User: What surface does this 65-residue minibinder cover on its target, the methylated-DNA--protein-cysteine methyltransferase from Petrotogaceae?

Target: MKTILSTDPGDIVIHIEGEKIVKIEFAKIKTSQIYDDKSKKFYDIIYSFLFGKLERVPITCFDMPGKTHFAKKVYNYLYMTEKGTVISYKELAQKVGNEKAYRVVGNLMKNNPLPIIIPCHRVIKSNGELGNFTPGIEWKEYLLNLEKYSIRR

Starting binder: MYFFTSKEIKEIYKELKKSKVKPIGEDKSGSKKYKIKDNKGRNLEVWILKDKDGEELVANIKIIN

Expert: It covers the target's stretch from K53 to D63 and the helical face carrying K73, N76, Y77 and M80. Binder V58 and A59, in strand 4, pair backbone to backbone with the target around I59, while the binder's N-terminal loop lies against the helix. All structures and binding effects here are computed predictions, not experimental findings.

User: What does D to L at position 51 do?

Expert: Predicted affinity rises sharply, and this variant becomes the reference. In binder strand 3, aspartate only grazes target K41, whereas leucine rests against it, probably using the lysine's hydrocarbon stem. Binder V58 gains a backbone hydrogen bond to target T60. Binder K52 loses both a salt bridge with target D44 and an awkward closeness to target K40.

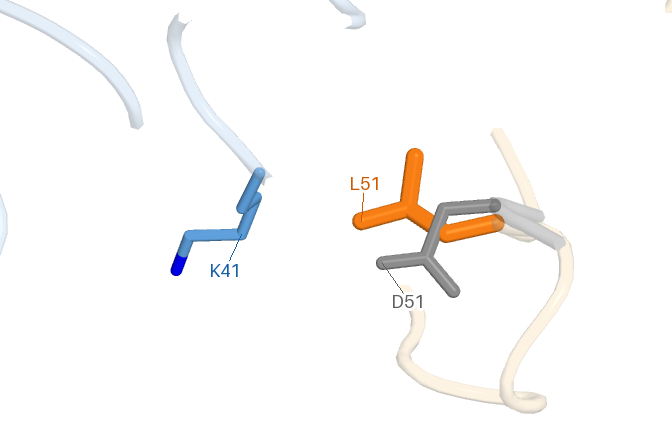
D to L at position 51 beside target K41, with the old side chain gray, the new one orange and target residues blue. Here and below, any dashes link polar atoms that lie close in one sampled model; the text counts only contacts that most of the models share.

User: How about E to A at position 55, V to A at 58 and I to L at 61?

Expert: The variant ranks far lower and cannot be placed reliably on the target. In the reference, binder E55 forms a salt bridge with target K41, while binder V58 and I61 touch target I59. Disturbing these strand 4 side chains together may undermine the pairing.

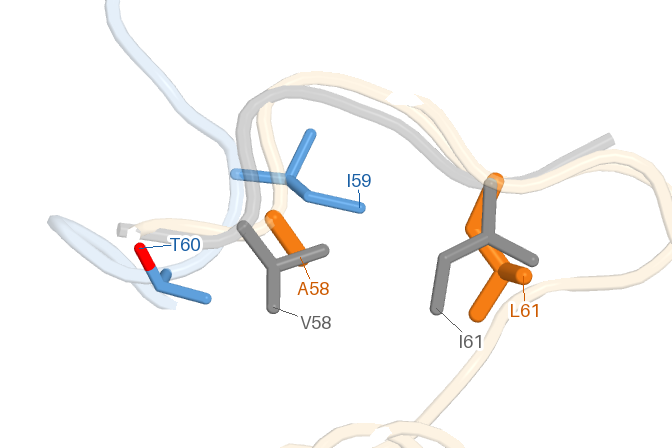
V to A at position 58 and I to L at 61, with target I59 and T60.

User: And S to E at position 6, E to D at 55 and I to V at 61?

Expert: Predicted affinity falls steeply, leaving the binding mode uncertain. In the reference, S6 in binder helix 1 hydrogen-bonds to target K20 and D63. Glutamate might repel D63, and the shorter residues at 55 and 61 might miss their partners.

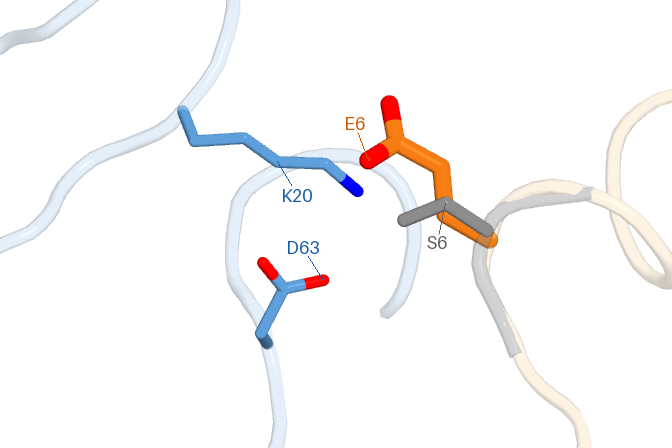
S to E at position 6, overlaid on the reference pose, with target K20 and D63.

User: What about F to Y at position 3, E to A at 45 and I to L at 64?

Expert: This set is computed to be favorable and becomes the reference. Binder Y3 lies against target K72 and N76 as phenylalanine does, and binder positions 45 and 64 make no lasting contact before or after. Binder Y2 gains a backbone hydrogen bond to target N76, and binder N60 meets target M80. The loop may sit better, but no single mutation can take the credit.

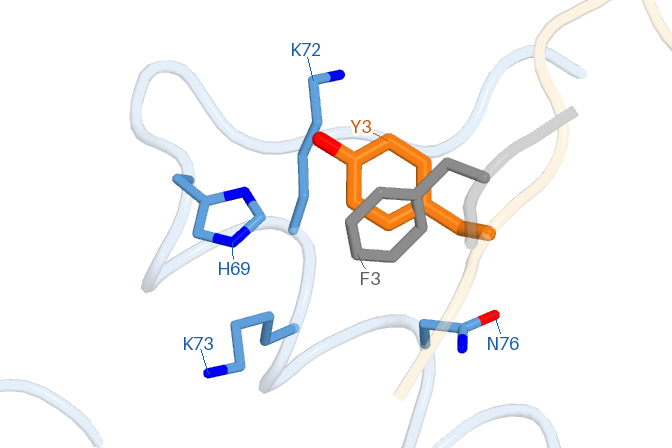
F to Y at position 3, with target H69, K72, K73 and N76.

User: How do Y to N at position 2, A to K at 59 and I to Y at 61 fare?

Expert: They rank much lower, with no dependable model of the complex. Binder A59 and I61 both adjoin target I59 in the reference, so bulkier replacements could crowd the paired backbones. The role of position 2 cannot be separated.

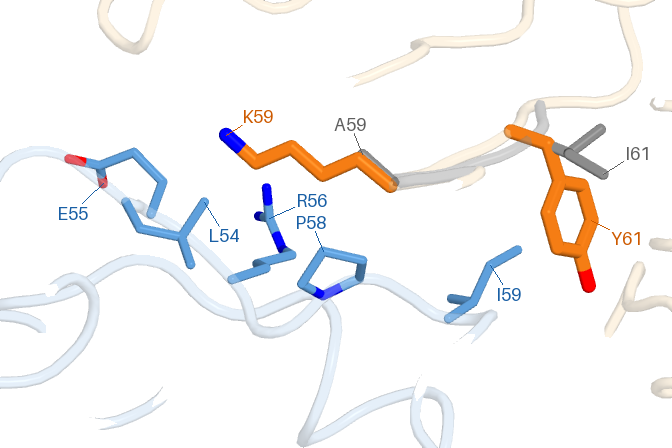
A to K at position 59 and I to Y at 61, overlaid on the reference pose, with target L54 through R56, P58 and I59.

User: What happens with Y to H at position 2, T to E at 5 and K to I at 62?

Expert: Predicted affinity rises, making this the reference. Binder I62 reaches target M80, where lysine has no stable contact, and a nonpolar side chain plausibly suits that methionine. Binder H2 keeps the backbone bond to target N76, and binder E5 newly brushes target K72. Binder M1 also meets target M80, while binder Y3 now touches and hydrogen-bonds to target H69. Any of the mutations could contribute.

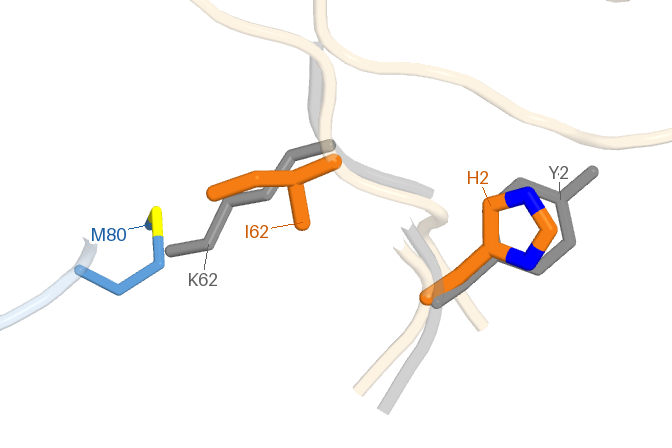
Y to H at position 2 and K to I at 62, with target M80.

User: And K to R at position 28, E to A at 55 and L to V at 57?

Expert: The variant ranks lower, so the reference stays. Binder A55 gives up the salt bridge with target K41, though it also escapes the like charge of target E19. Binder V57 still contacts target P58 and T60, binder position 28 still skims target K53, and binder L51 adds target I45. The lost bridge or smaller valine may be the cost.

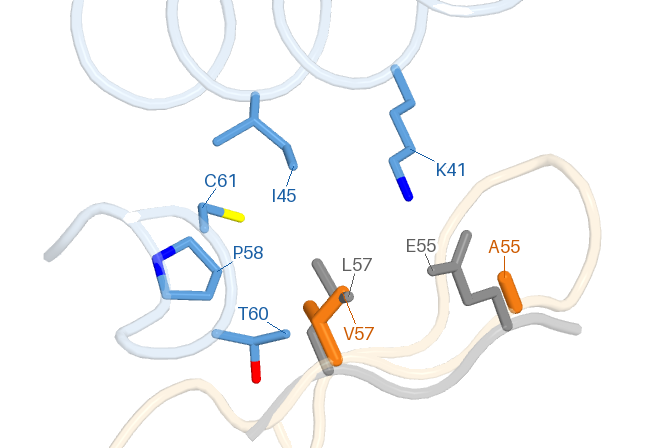
L to V at position 57 and E to A at 55, with target K41, I45, P58, T60 and C61.

User: What about V to L at position 58, N to A at 60 and I to P at 62?

Expert: These are computed to be strongly unfavorable, and the binder's placement is doubtful. In the reference, binder V58 pairs with target I59 and T60, while binder N60 and I62 contact target M80. Alanine has less reach, and proline, lacking an amide hydrogen, may distort the strand.

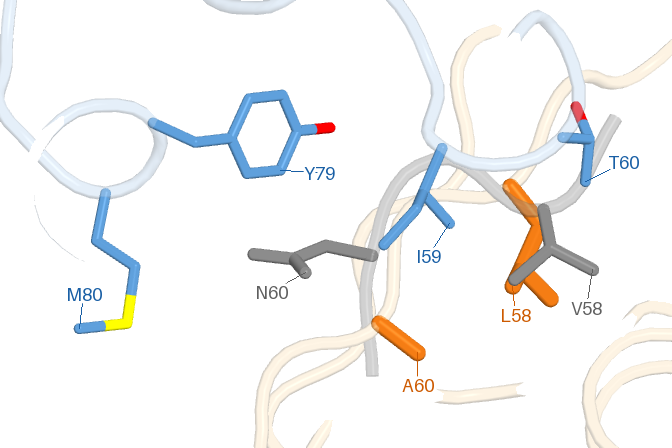
V to L at position 58 and N to A at 60, with target I59, T60, Y79 and M80.

User: How about I to N at position 9, E to D at 55 and L to S at 57?

Expert: Predicted affinity falls a long way, and no trustworthy arrangement emerges. The reference sets binder I9 against target I59 and binder L57 against target P58 and T60. Polar replacements probably cover these surfaces poorly, and aspartate may strain the bridge to target K41.

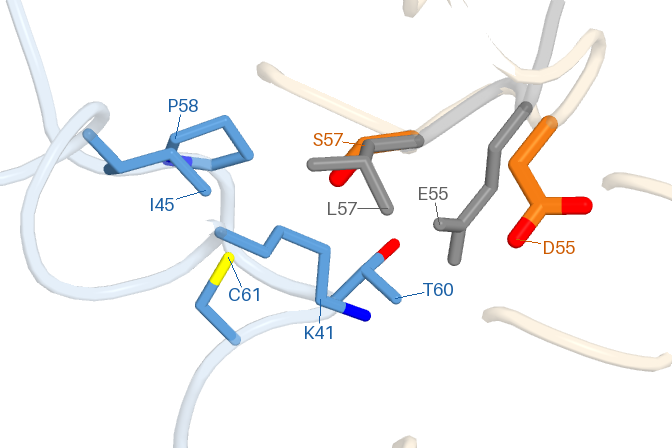
L to S at position 57 and E to D at 55, overlaid on the reference pose, with target K41, I45, P58, T60 and C61.

User: What do Y to H at position 3, L to I at 51 and N to R at 60 do?

Expert: Together they rank far lower. Binder H3 trades tyrosine's contacts with target H69, K72 and N76 for target M64. Binder R60 leaves target M80 and approaches target R56, and binder K52 again nears target K40, both likely repulsive pairings. Binder I51 keeps its contact with target K41.

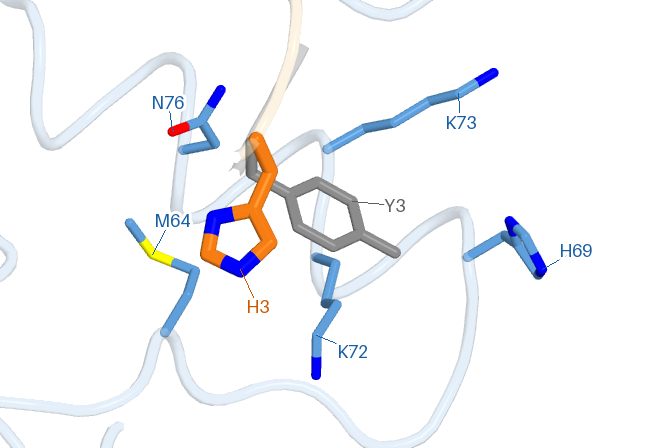
Y to H at position 3, with target M64, H69, K72, K73 and N76.

User: And M to N at position 1, H to L at 2 and V to M at 58?

Expert: The combination is computed to be highly unfavorable. Binder M58 preserves valine's contacts, but binder N1 and L2 only graze the target helix, losing the backbone bond to target N76. Binder Y3 also lets go of target H69, suggesting a loosened N-terminal loop.

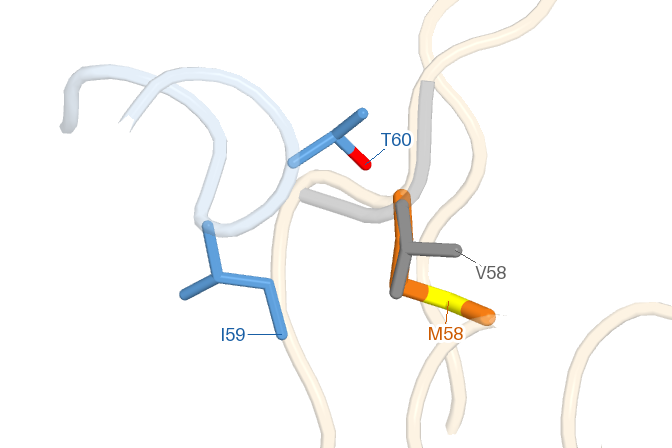
V to M at position 58, with target I59 and T60.

User: What about Y to H at position 3, I to V at 9 and I to M at 62?

Expert: Predicted affinity falls. Binder H3 again shifts from the helix to target M64, and binder H2 loses its bond to target N76. Binder M62 fails to hold target M80, while binder V9 still touches target I59. Weaker coverage of the helix is a plausible cause.

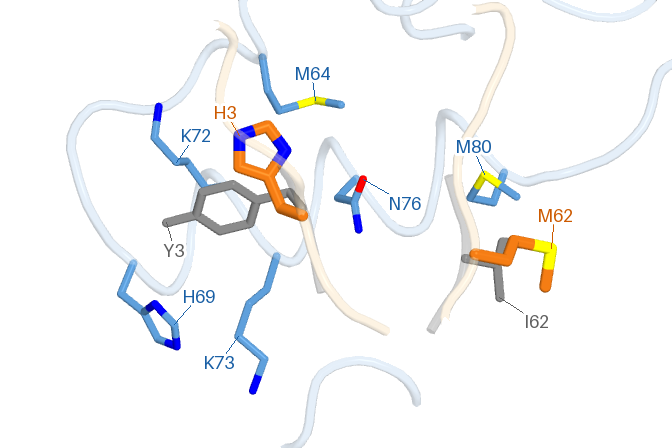
Y to H at position 3 and I to M at 62, with target M64, H69, K72, K73, N76 and M80.

User: How does L to R at position 57 fare?

Expert: It ranks far lower. Binder R57 keeps leucine's contact with target P58, reaches target F42, forms a salt bridge with target E19 and hydrogen-bonds to the backbone of target E19 and T60. However, it sits near the positive target K41, and binder L51 moves from that lysine to target I45. Repulsion and the cost of burying a charge probably outweigh the new bonds.

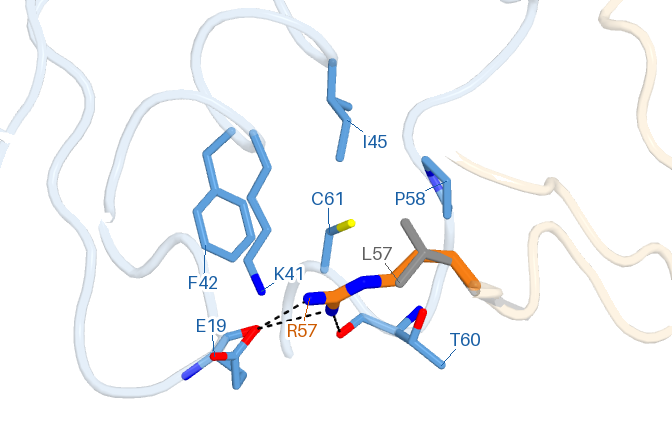
L to R at position 57, with target E19, K41, F42, I45, P58, T60 and C61.

User: And Y to S at position 3, S to D at 6 and S to Q at 29?

Expert: Predicted affinity falls heavily, and the docking is unresolved. In the reference, binder S29 touches target L54 and hydrogen-bonds to the backbone of target K53 and E55, where glutamine may be too long. Binder position 3 also loses its ring, and binder D6 could repel target D63.

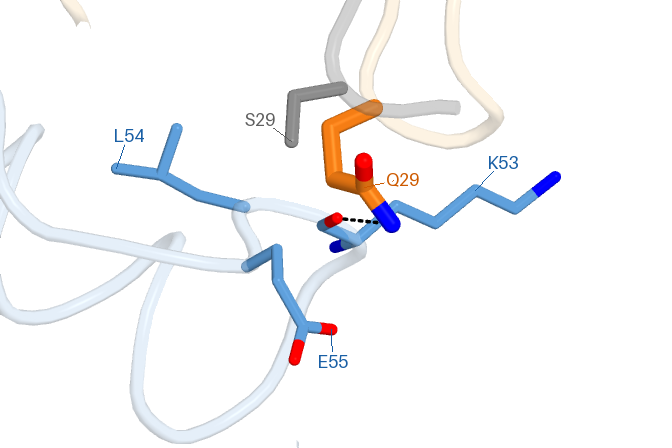
S to Q at position 29, with target K53, L54 and E55.

User: What about M to Y at position 1, K to I at 28 and E to K at 55?

Expert: This variant ranks much lower, without a credible bound structure. Binder K55 would replace attraction to target K41 with repulsion. Tyrosine might also crowd binder M1's place beside target N76, Y77 and M80, while binder K28 has little contact to lose.

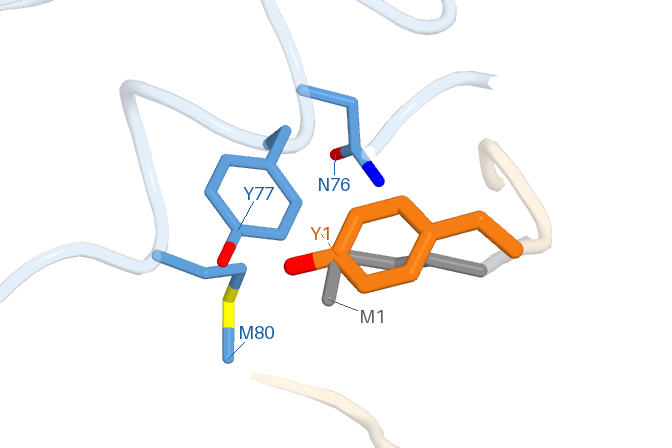
M to Y at position 1, with target N76, Y77 and M80.

User: What does M to V at position 1 do?

Expert: Predicted affinity is essentially unchanged, and the reference stays. Binder V1 merely brushes target N76 and leaves target Y77 and M80, so methionine's contacts there seem to add little.

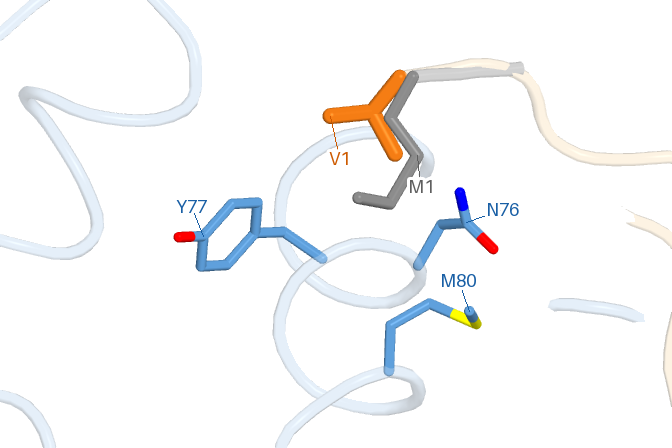
M to V at position 1, with target N76, Y77 and M80.

User: Which design is best overall, and what does this target want?

Expert: The best carries the binder mutations giving H2, Y3, E5, A45, L51, I62 and L64. It ranks far higher than the start, with a confidently modelled interface.

Final binder: MHYFESKEIKEIYKELKKSKVKPIGEDKSGSKKYKIKDNKGRNLAVWILKLKDGEELVANIIILN

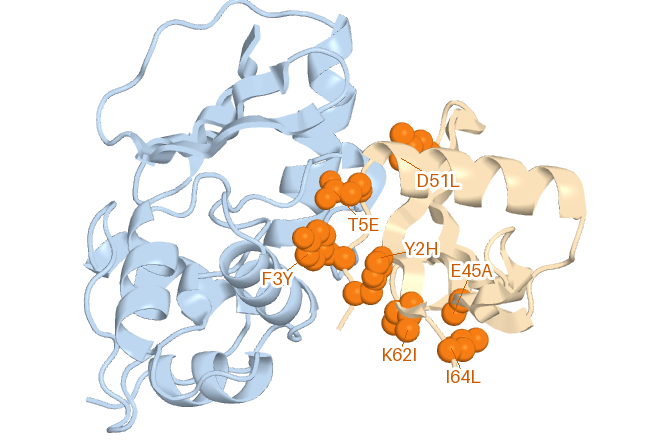
The final complex, with the target pale blue, the binder pale orange and side chains that differ from the start as orange spheres.

The predictions favor a binder strand paired with target I59 and T60, using V58 and A59, with nonpolar binder I9 and I61 covering target I59. They favor leucine at binder 51 against target K41 and at binder 57 against target P58 and T60, with binder E55 bridging to target K41. Along the target helix, they favor tyrosine at binder 3 for H69, K72 and N76, and binder N60 and I62 for M80, while binder position 1 tolerates valine. Small serines at binder 6 and 29 supply hydrogen bonds.

The clearest thing to avoid is arginine at binder 57. Other cautions rest on combined mutations and are less certain: positive charge at binder 55 or 60, acids at 6, smaller residues at 3, and proline or added bulk in the pairing strand.